The starting design was a 121-residue nanobody (VHH) that sat against a largely helical face of the flagellar protein FliT from Clostridium. All structures were predicted, and every statement about binding was inferred from them rather than measured.

Target sequence: MDLKTYLEEFRDITLDTIDAFKKEEYELGDKLLDKRRKTIGRIEEIEYTIEEFRALDGEFQLRDLNKELEYTIEKERQKIRKELDEINLRRNTNNGYNTQNKSVIFSRKI

Starting nanobody: QVQLQESGGGLVQPGGSLRLSCAASGFTFSTYQMSWVRQAPGEGREWVSVISSSGSATYYVDSVKGRFTIARDNVKNTLYLLMDSLKSDDTAVYYCAKGKGKDYAPPDYYWGQGTQVTVSS

Modelled complex:
Amino acid sequence: MDLKTYLEEFRDITLDTIDAFKKEEYELGDKLLDKRRKTIGRIEEIEYTIEEFRALDGEFQLRDLNKELEYTIEKERQKIRKELDEINLRRNTNNGYNTQNKSVIFSRKI
Amino acid sequence: QVQLQESGGGLVQPGGSLRLSCAASGFTFSTYQMSWVRQAPGEGREWVSVISSSGSATYYVDSVKGRFTIARDNVKNTLYLLMDSLKSDDTAVYYCAKGKGKDYAPPDYYWGQGTQVTVSS
């Protein structure tokens, strides 16, 4: 499979990942991030020149797509954190201060 | 089974505008990523634009960015391409394409019959 085919796959996965997070389908979004990561790994195994990659990167605007995904994930993480803080504040007001399990989503870097 | 029918092509002068439509049937349109692909005479197919299943994420090839707008209506099962500031280099047959959904690799697209866009003075 050639570099262009993997970059088309990467574009398509990235668009669906953005869409999943915007629709608040976070389990699907995480699954698509895993597929995206695997596709990057396969791209890194392909031998290509810097000129070939720059030409295809420009064609697919991969840098711009990646920035939109990062922005989308950060925006959704902030929204979830606010909702979790509001839930904990209500619970702490009613029951005092408690230590409870937090969402796994907040425990990871992305 | 899967059917995609493009329309809205035609002859237009440089700087003109066209709106392409694609009527989709035979599948659950709202769950699939959709694309516009074009083919100029004697050339390979070029992905012009892709839109996510909900319509919230889009991609455009650099040569059409800022001039073309992809859109979808998931109630009417219709894909659109709004083309502004048309150039002679945009002359091609334009195809509506349905992606394979969740597999991604390698893309197995279903294609419509195409609609001719000709930009000529």

The binder's CDR2 loop laid V50, A57 and Y59 against target L15, while its S52, S54 and S56 hydrogen-bonded to target D19. Q33 in CDR1 and Y104 in CDR3 both touched target D12 and hydrogen-bonded to target D16. The site thus combined a hydrophobic patch with a row of acidic side chains.

## Mutant 1: K102E

Glutamate replaced CDR3 residue K102, whose backbone hydrogen-bonded to target K35. The mutant ranked far lower than the starting design, which remained the reference (the best design so far). No reliable pose emerged, but reversing the charge may have caused repulsion from this acidic face.

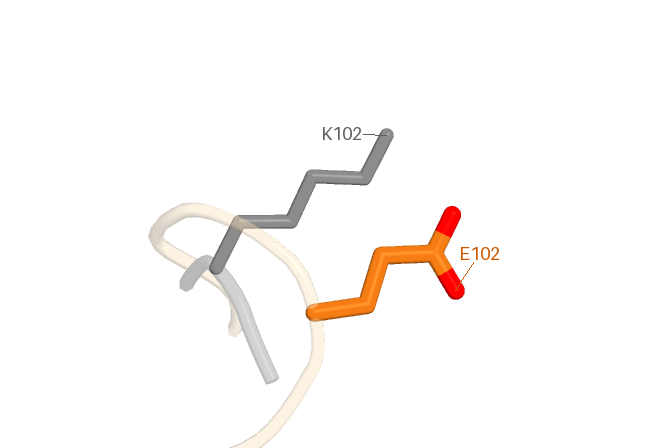
K102E, with the old side chain gray and the new one orange; target residues, blue in close-ups, are too distant to appear here. Each close-up shows one of several predicted models, with close polar atoms joined by dashes; the text counts only contacts that most of the models share.

## Mutant 2: P106S

P106 in CDR3, which rested against target M1, became serine. The modelled interaction got weaker, and the binder could not be placed with confidence. Serine probably gave up both a nonpolar contact and the stiffness that proline lends a loop.

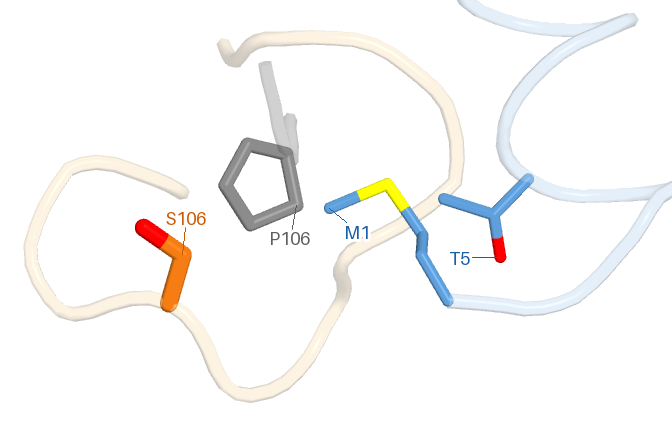
P106S laid onto the reference pose, beside target M1 and T5.

## Mutant 3: K102L

Leucine took the place of binder K102, the residue bonded through its backbone to target K35. This mutant came out behind in the prediction, with an uncertain pose. Removing the positive charge cost less than reversing it, consistent with an electrostatic role for the lysine.

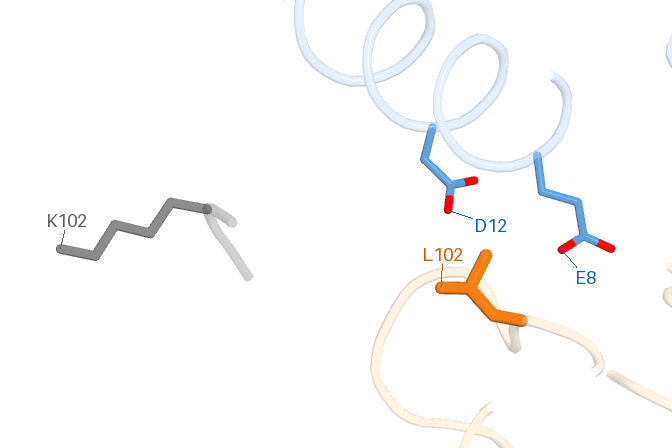
K102L laid onto the reference pose, with target E8 and D12.

## Mutant 4: P107R

Arginine replaced P107, a CDR3 residue that only grazed target T5 and E8. The substitution was predicted to improve binding, and the mutant became the reference. R107 formed a salt bridge with target D12, while binder Y109 lost its hydrogen bond to that aspartate. The charged pair apparently outweighed the neutral bond.

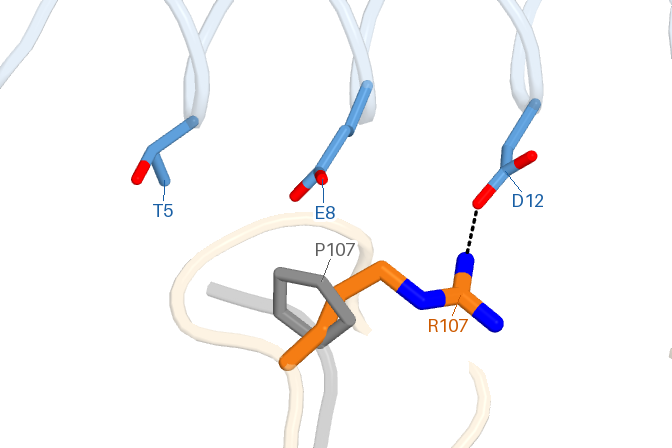
P107R with target T5, E8 and D12.

## Mutant 5: A57E

A57 in CDR2, nestled against target L15 and I18, was changed to glutamate. The modelled interaction became much weaker. There was no dependable pose to inspect, but a larger, charged side chain would plausibly fit poorly against two hydrophobic residues.

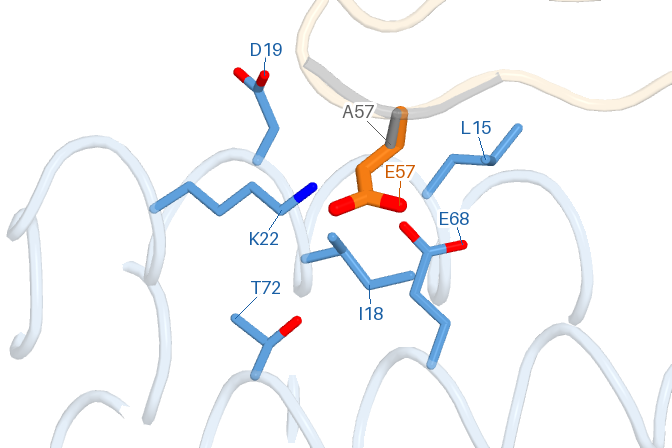
A57E laid onto the reference pose, near target L15, I18, D19 and K22.

## Mutant 6: G99R

G99 in CDR3 had no consistent contact with the target and was replaced by arginine. The mutant ranked higher and was adopted as the reference. R99 took over the salt bridge to target D12 from binder R107, and binder P106 gained packing against target M1 and T5. Position 99 may have offered a better approach to the aspartate.

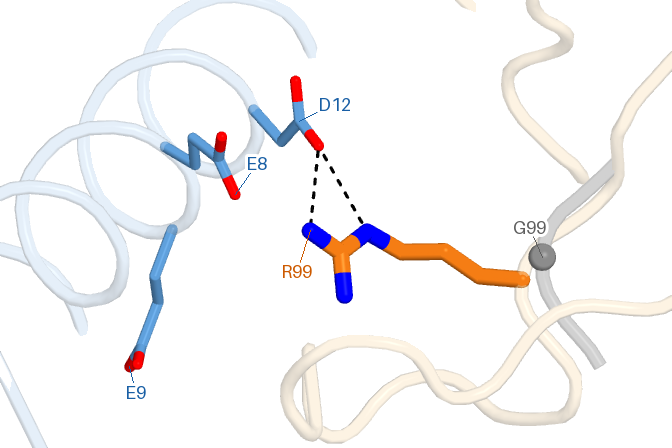
G99R with target E8, E9 and D12.

## Mutant 7: A57L

Leucine was substituted for binder A57, whose methyl group touched target L15 and I18. The prediction put this mutant far behind. The pose shifted, leaving L57 against target D16 and L28. Binder S56 lost its bonds to target D19 and K22, and binder P106 left target T5. Since glutamate also fared badly, the limit here was probably size, even for a hydrophobic residue.

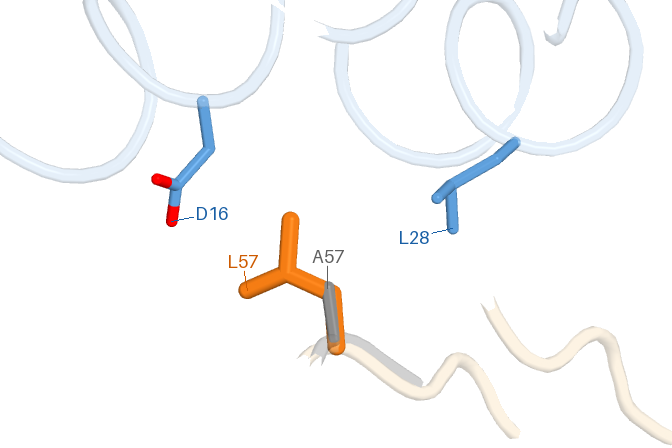
A57L with target D16 and L28, the old binder laid onto the new pose.

## Mutant 8: K102P

Binder K102, which only brushed target K35 in this reference, became proline. The substitution was predicted to impair binding. P102 made no persistent target contact, so direct contacts explained little. As with glutamate and leucine, the loss of positive charge may have mattered.

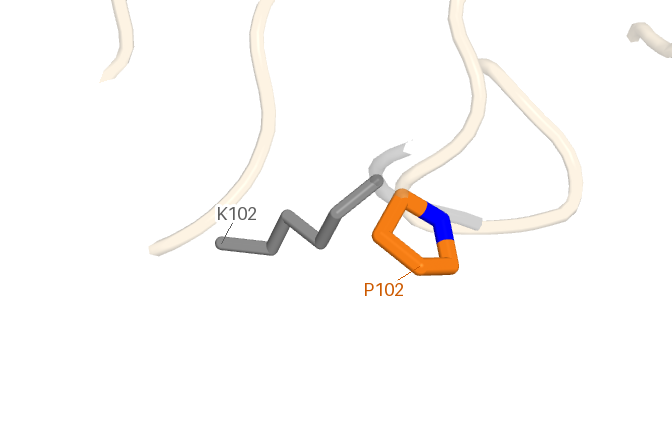
K102P, with no target residue near enough to be drawn.

## Mutant 9: V50W

Tryptophan replaced V50, a CDR2 residue lying against target L15. The mutant ranked far lower. W50 still touched that leucine, but binder R99 lost its salt bridge to target D12, Y59 its bond to the backbone of target E59, and P106 its contact with target M1. Binder Y59 now reached target L65 and binder R107 paired with target E8, suggesting that the bulky ring forced an unfavorable rearrangement.

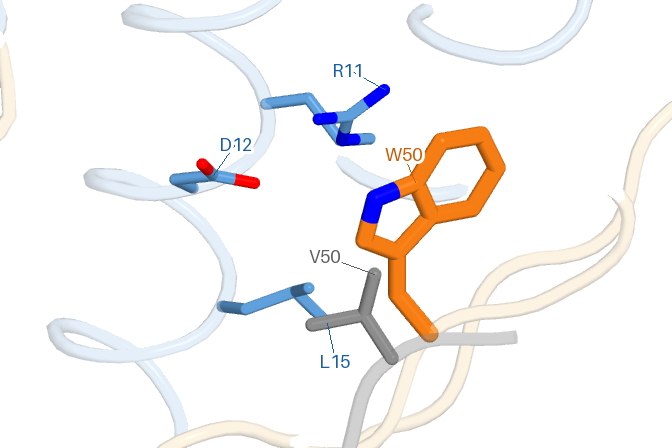
V50W with target R11, D12 and L15.

## Mutant 10: S56D

Aspartate replaced CDR2 residue S56, which hydrogen-bonded to target D19 and, through its backbone, to target K22. The modelled interaction weakened. D56 kept the backbone bond but brought a negative charge close to target D19, which also lost its bond to binder S53. Repulsion between the carboxylates was the likely cause.

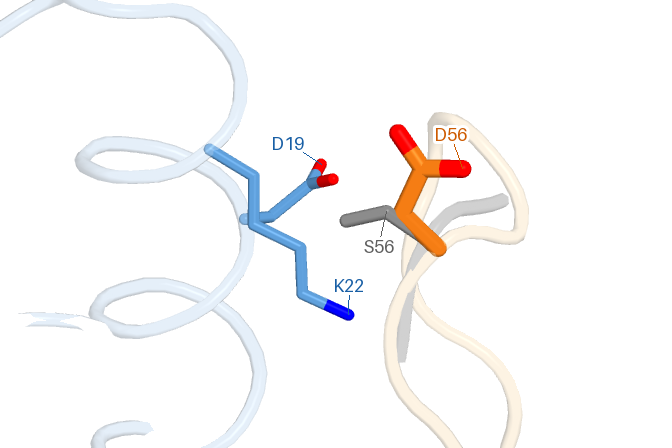
S56D with target D19 and K22.

## Mutant 11: S53Y

S53 in CDR2, a hydrogen-bond partner of target D19 and K23, became tyrosine. This mutant came out far behind in the prediction. The binder adopted a different pose, with Y53 against target K23 and E25 and its backbone bonded to the latter. The ring was probably too large for the serine's place in the polar network.

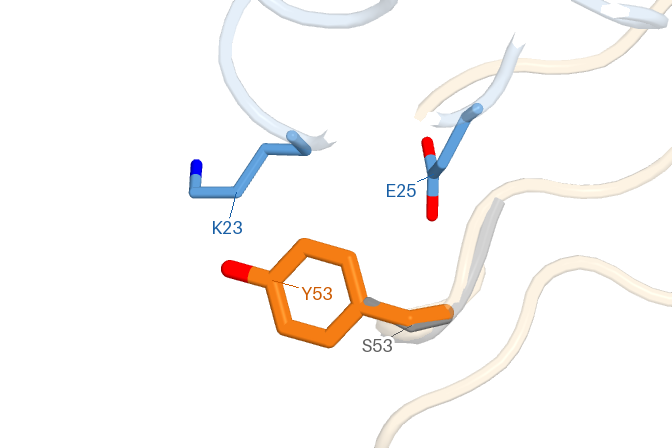
S53Y with target K23 and E25, the old binder laid onto the new pose.

## Mutant 12: R99Y

Tyrosine replaced binder R99, which formed a salt bridge with target D12. The modelled interaction got stronger, making this mutant the reference. Y99 both hydrogen-bonded to the aspartate and packed against it. Binder S56 added a backbone bond to target D19, and binder D103 a salt bridge to target K35. A ring tipped with a hydroxyl seemed to seat the binder better than a flexible, charged chain.

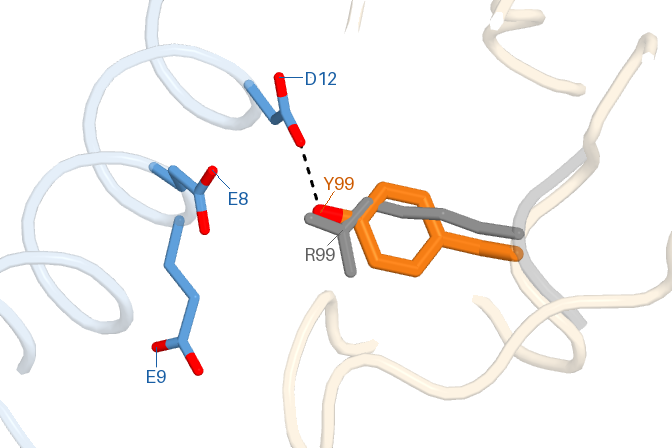
R99Y with target E8, E9 and D12.

## Mutant 13: Y99H

Binder Y99, with its packing and hydrogen bond to target D12, was exchanged for histidine. The mutant ranked lower. H99 held no stable target contact, probably because it was too short. Binder S54 lost its backbone bond to target D19, and binder Y59 and D62 let go of target Q61, although binder K65 gained a salt bridge to target D64.

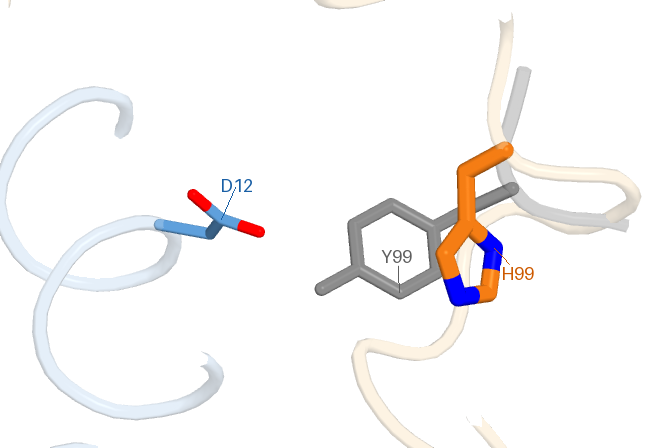
Y99H with target D12.

## Mutant 14: R107F

Phenylalanine replaced binder R107, which by then leaned on target T5. The substitution was predicted to impair binding severely, and no trustworthy pose was obtained. That contact alone hardly explained the drop; arginine's charge may have helped near the acidic surface even without a salt bridge.

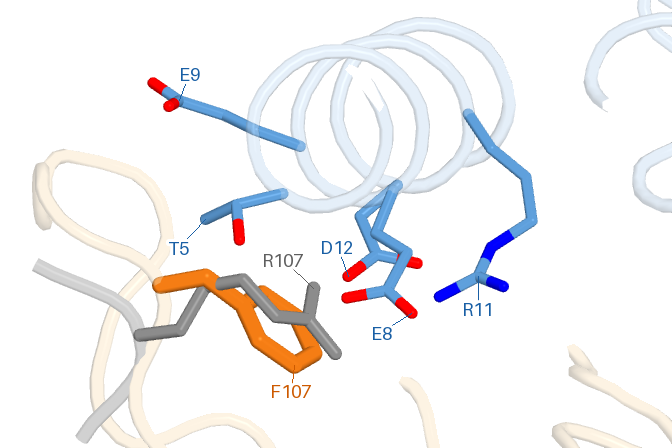
R107F with target T5, E8, E9, R11 and D12.

## Mutant 15: S56R

Binder S56, bonded to target D19 through its hydroxyl and to target D19 and K22 through its backbone, became arginine. The mutant fell far behind in the prediction, and its placement was uncertain. With both charges disfavored here, serine's small size and hydroxyl seemed more important than charge complementarity.

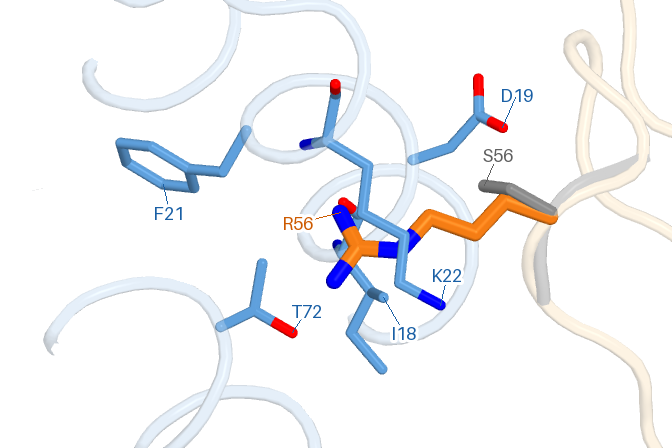
S56R laid onto the reference pose, near target I18, D19, F21 and K22.

## Mutant 16: Y104L

Leucine replaced CDR3 residue Y104, which lay across target D12, I13, D16, L32 and K35 and hydrogen-bonded to D16. The modelled interaction was much weaker. L104 touched target E9 instead. Binder Y99 lost its hold on target D12 and binder S54 its backbone bond to target D19, while binder K65 gained a salt bridge to target D64. Leucine presumably could replace neither the broad ring nor its hydroxyl.

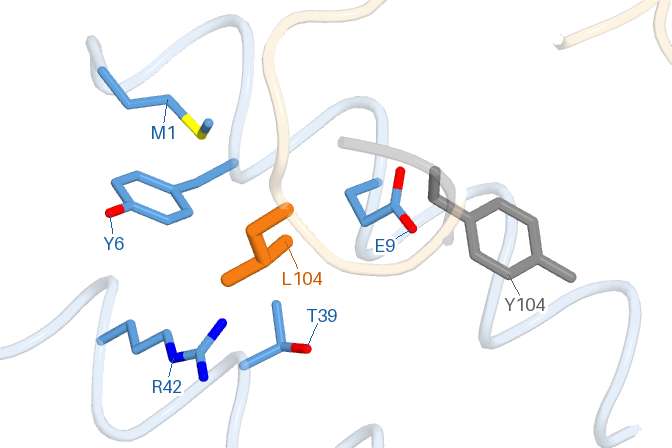
Y104L with target M1, Y6, E9, T39 and R42, the old binder laid onto the new pose.

## The resulting design

Mutant 12 was the best overall and ranked far higher than the start. It carried P107R and G99Y, the latter reached by way of arginine.

Final nanobody: QVQLQESGGGLVQPGGSLRLSCAASGFTFSTYQMSWVRQAPGEGREWVSVISSSGSATYYVDSVKGRFTIARDNVKNTLYLLMDSLKSDDTAVYYCAKYKGKDYAPRDYYWGQGTQVTVSS

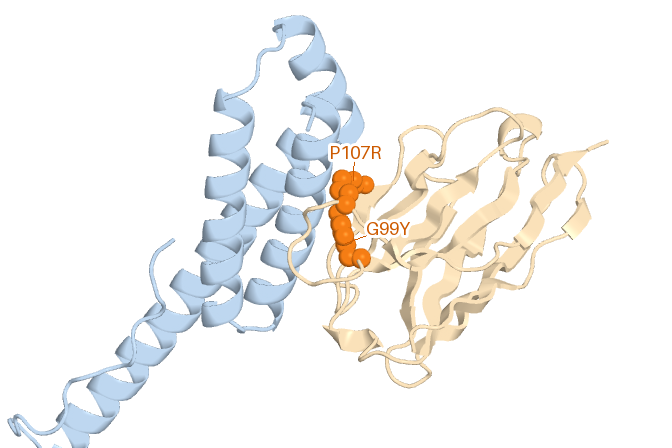
The whole final complex, with the target pale blue, the binder pale orange and the side chains that differ from the start as orange spheres.

On this target, the predictions favored hydrogen-bond donors fitted closely to the acidic row: binder Y99 at target D12, binder Y104 and Q33 at target D16, and the CDR2 serines 52, 53, 54 and 56 around target D19. Tyrosine was preferred at binder positions 99 and 104, probably because it both packed and bonded. The hydrophobic patch at target L15 and I18 suited the binder's compact V50 and A57, with Y59 alongside. Binder Q33, S52, S54 and Y59 were never varied, so their roles rested on modelled contacts alone.

Elsewhere in CDR3, the predictions favored positive side chains at 102 and 107 and proline at 106. They argued against added bulk at binder positions 50, 53 and 57, either charge at 56, acidic residues at 57 or 102, and shorter replacements for the tyrosines at 99 and 104.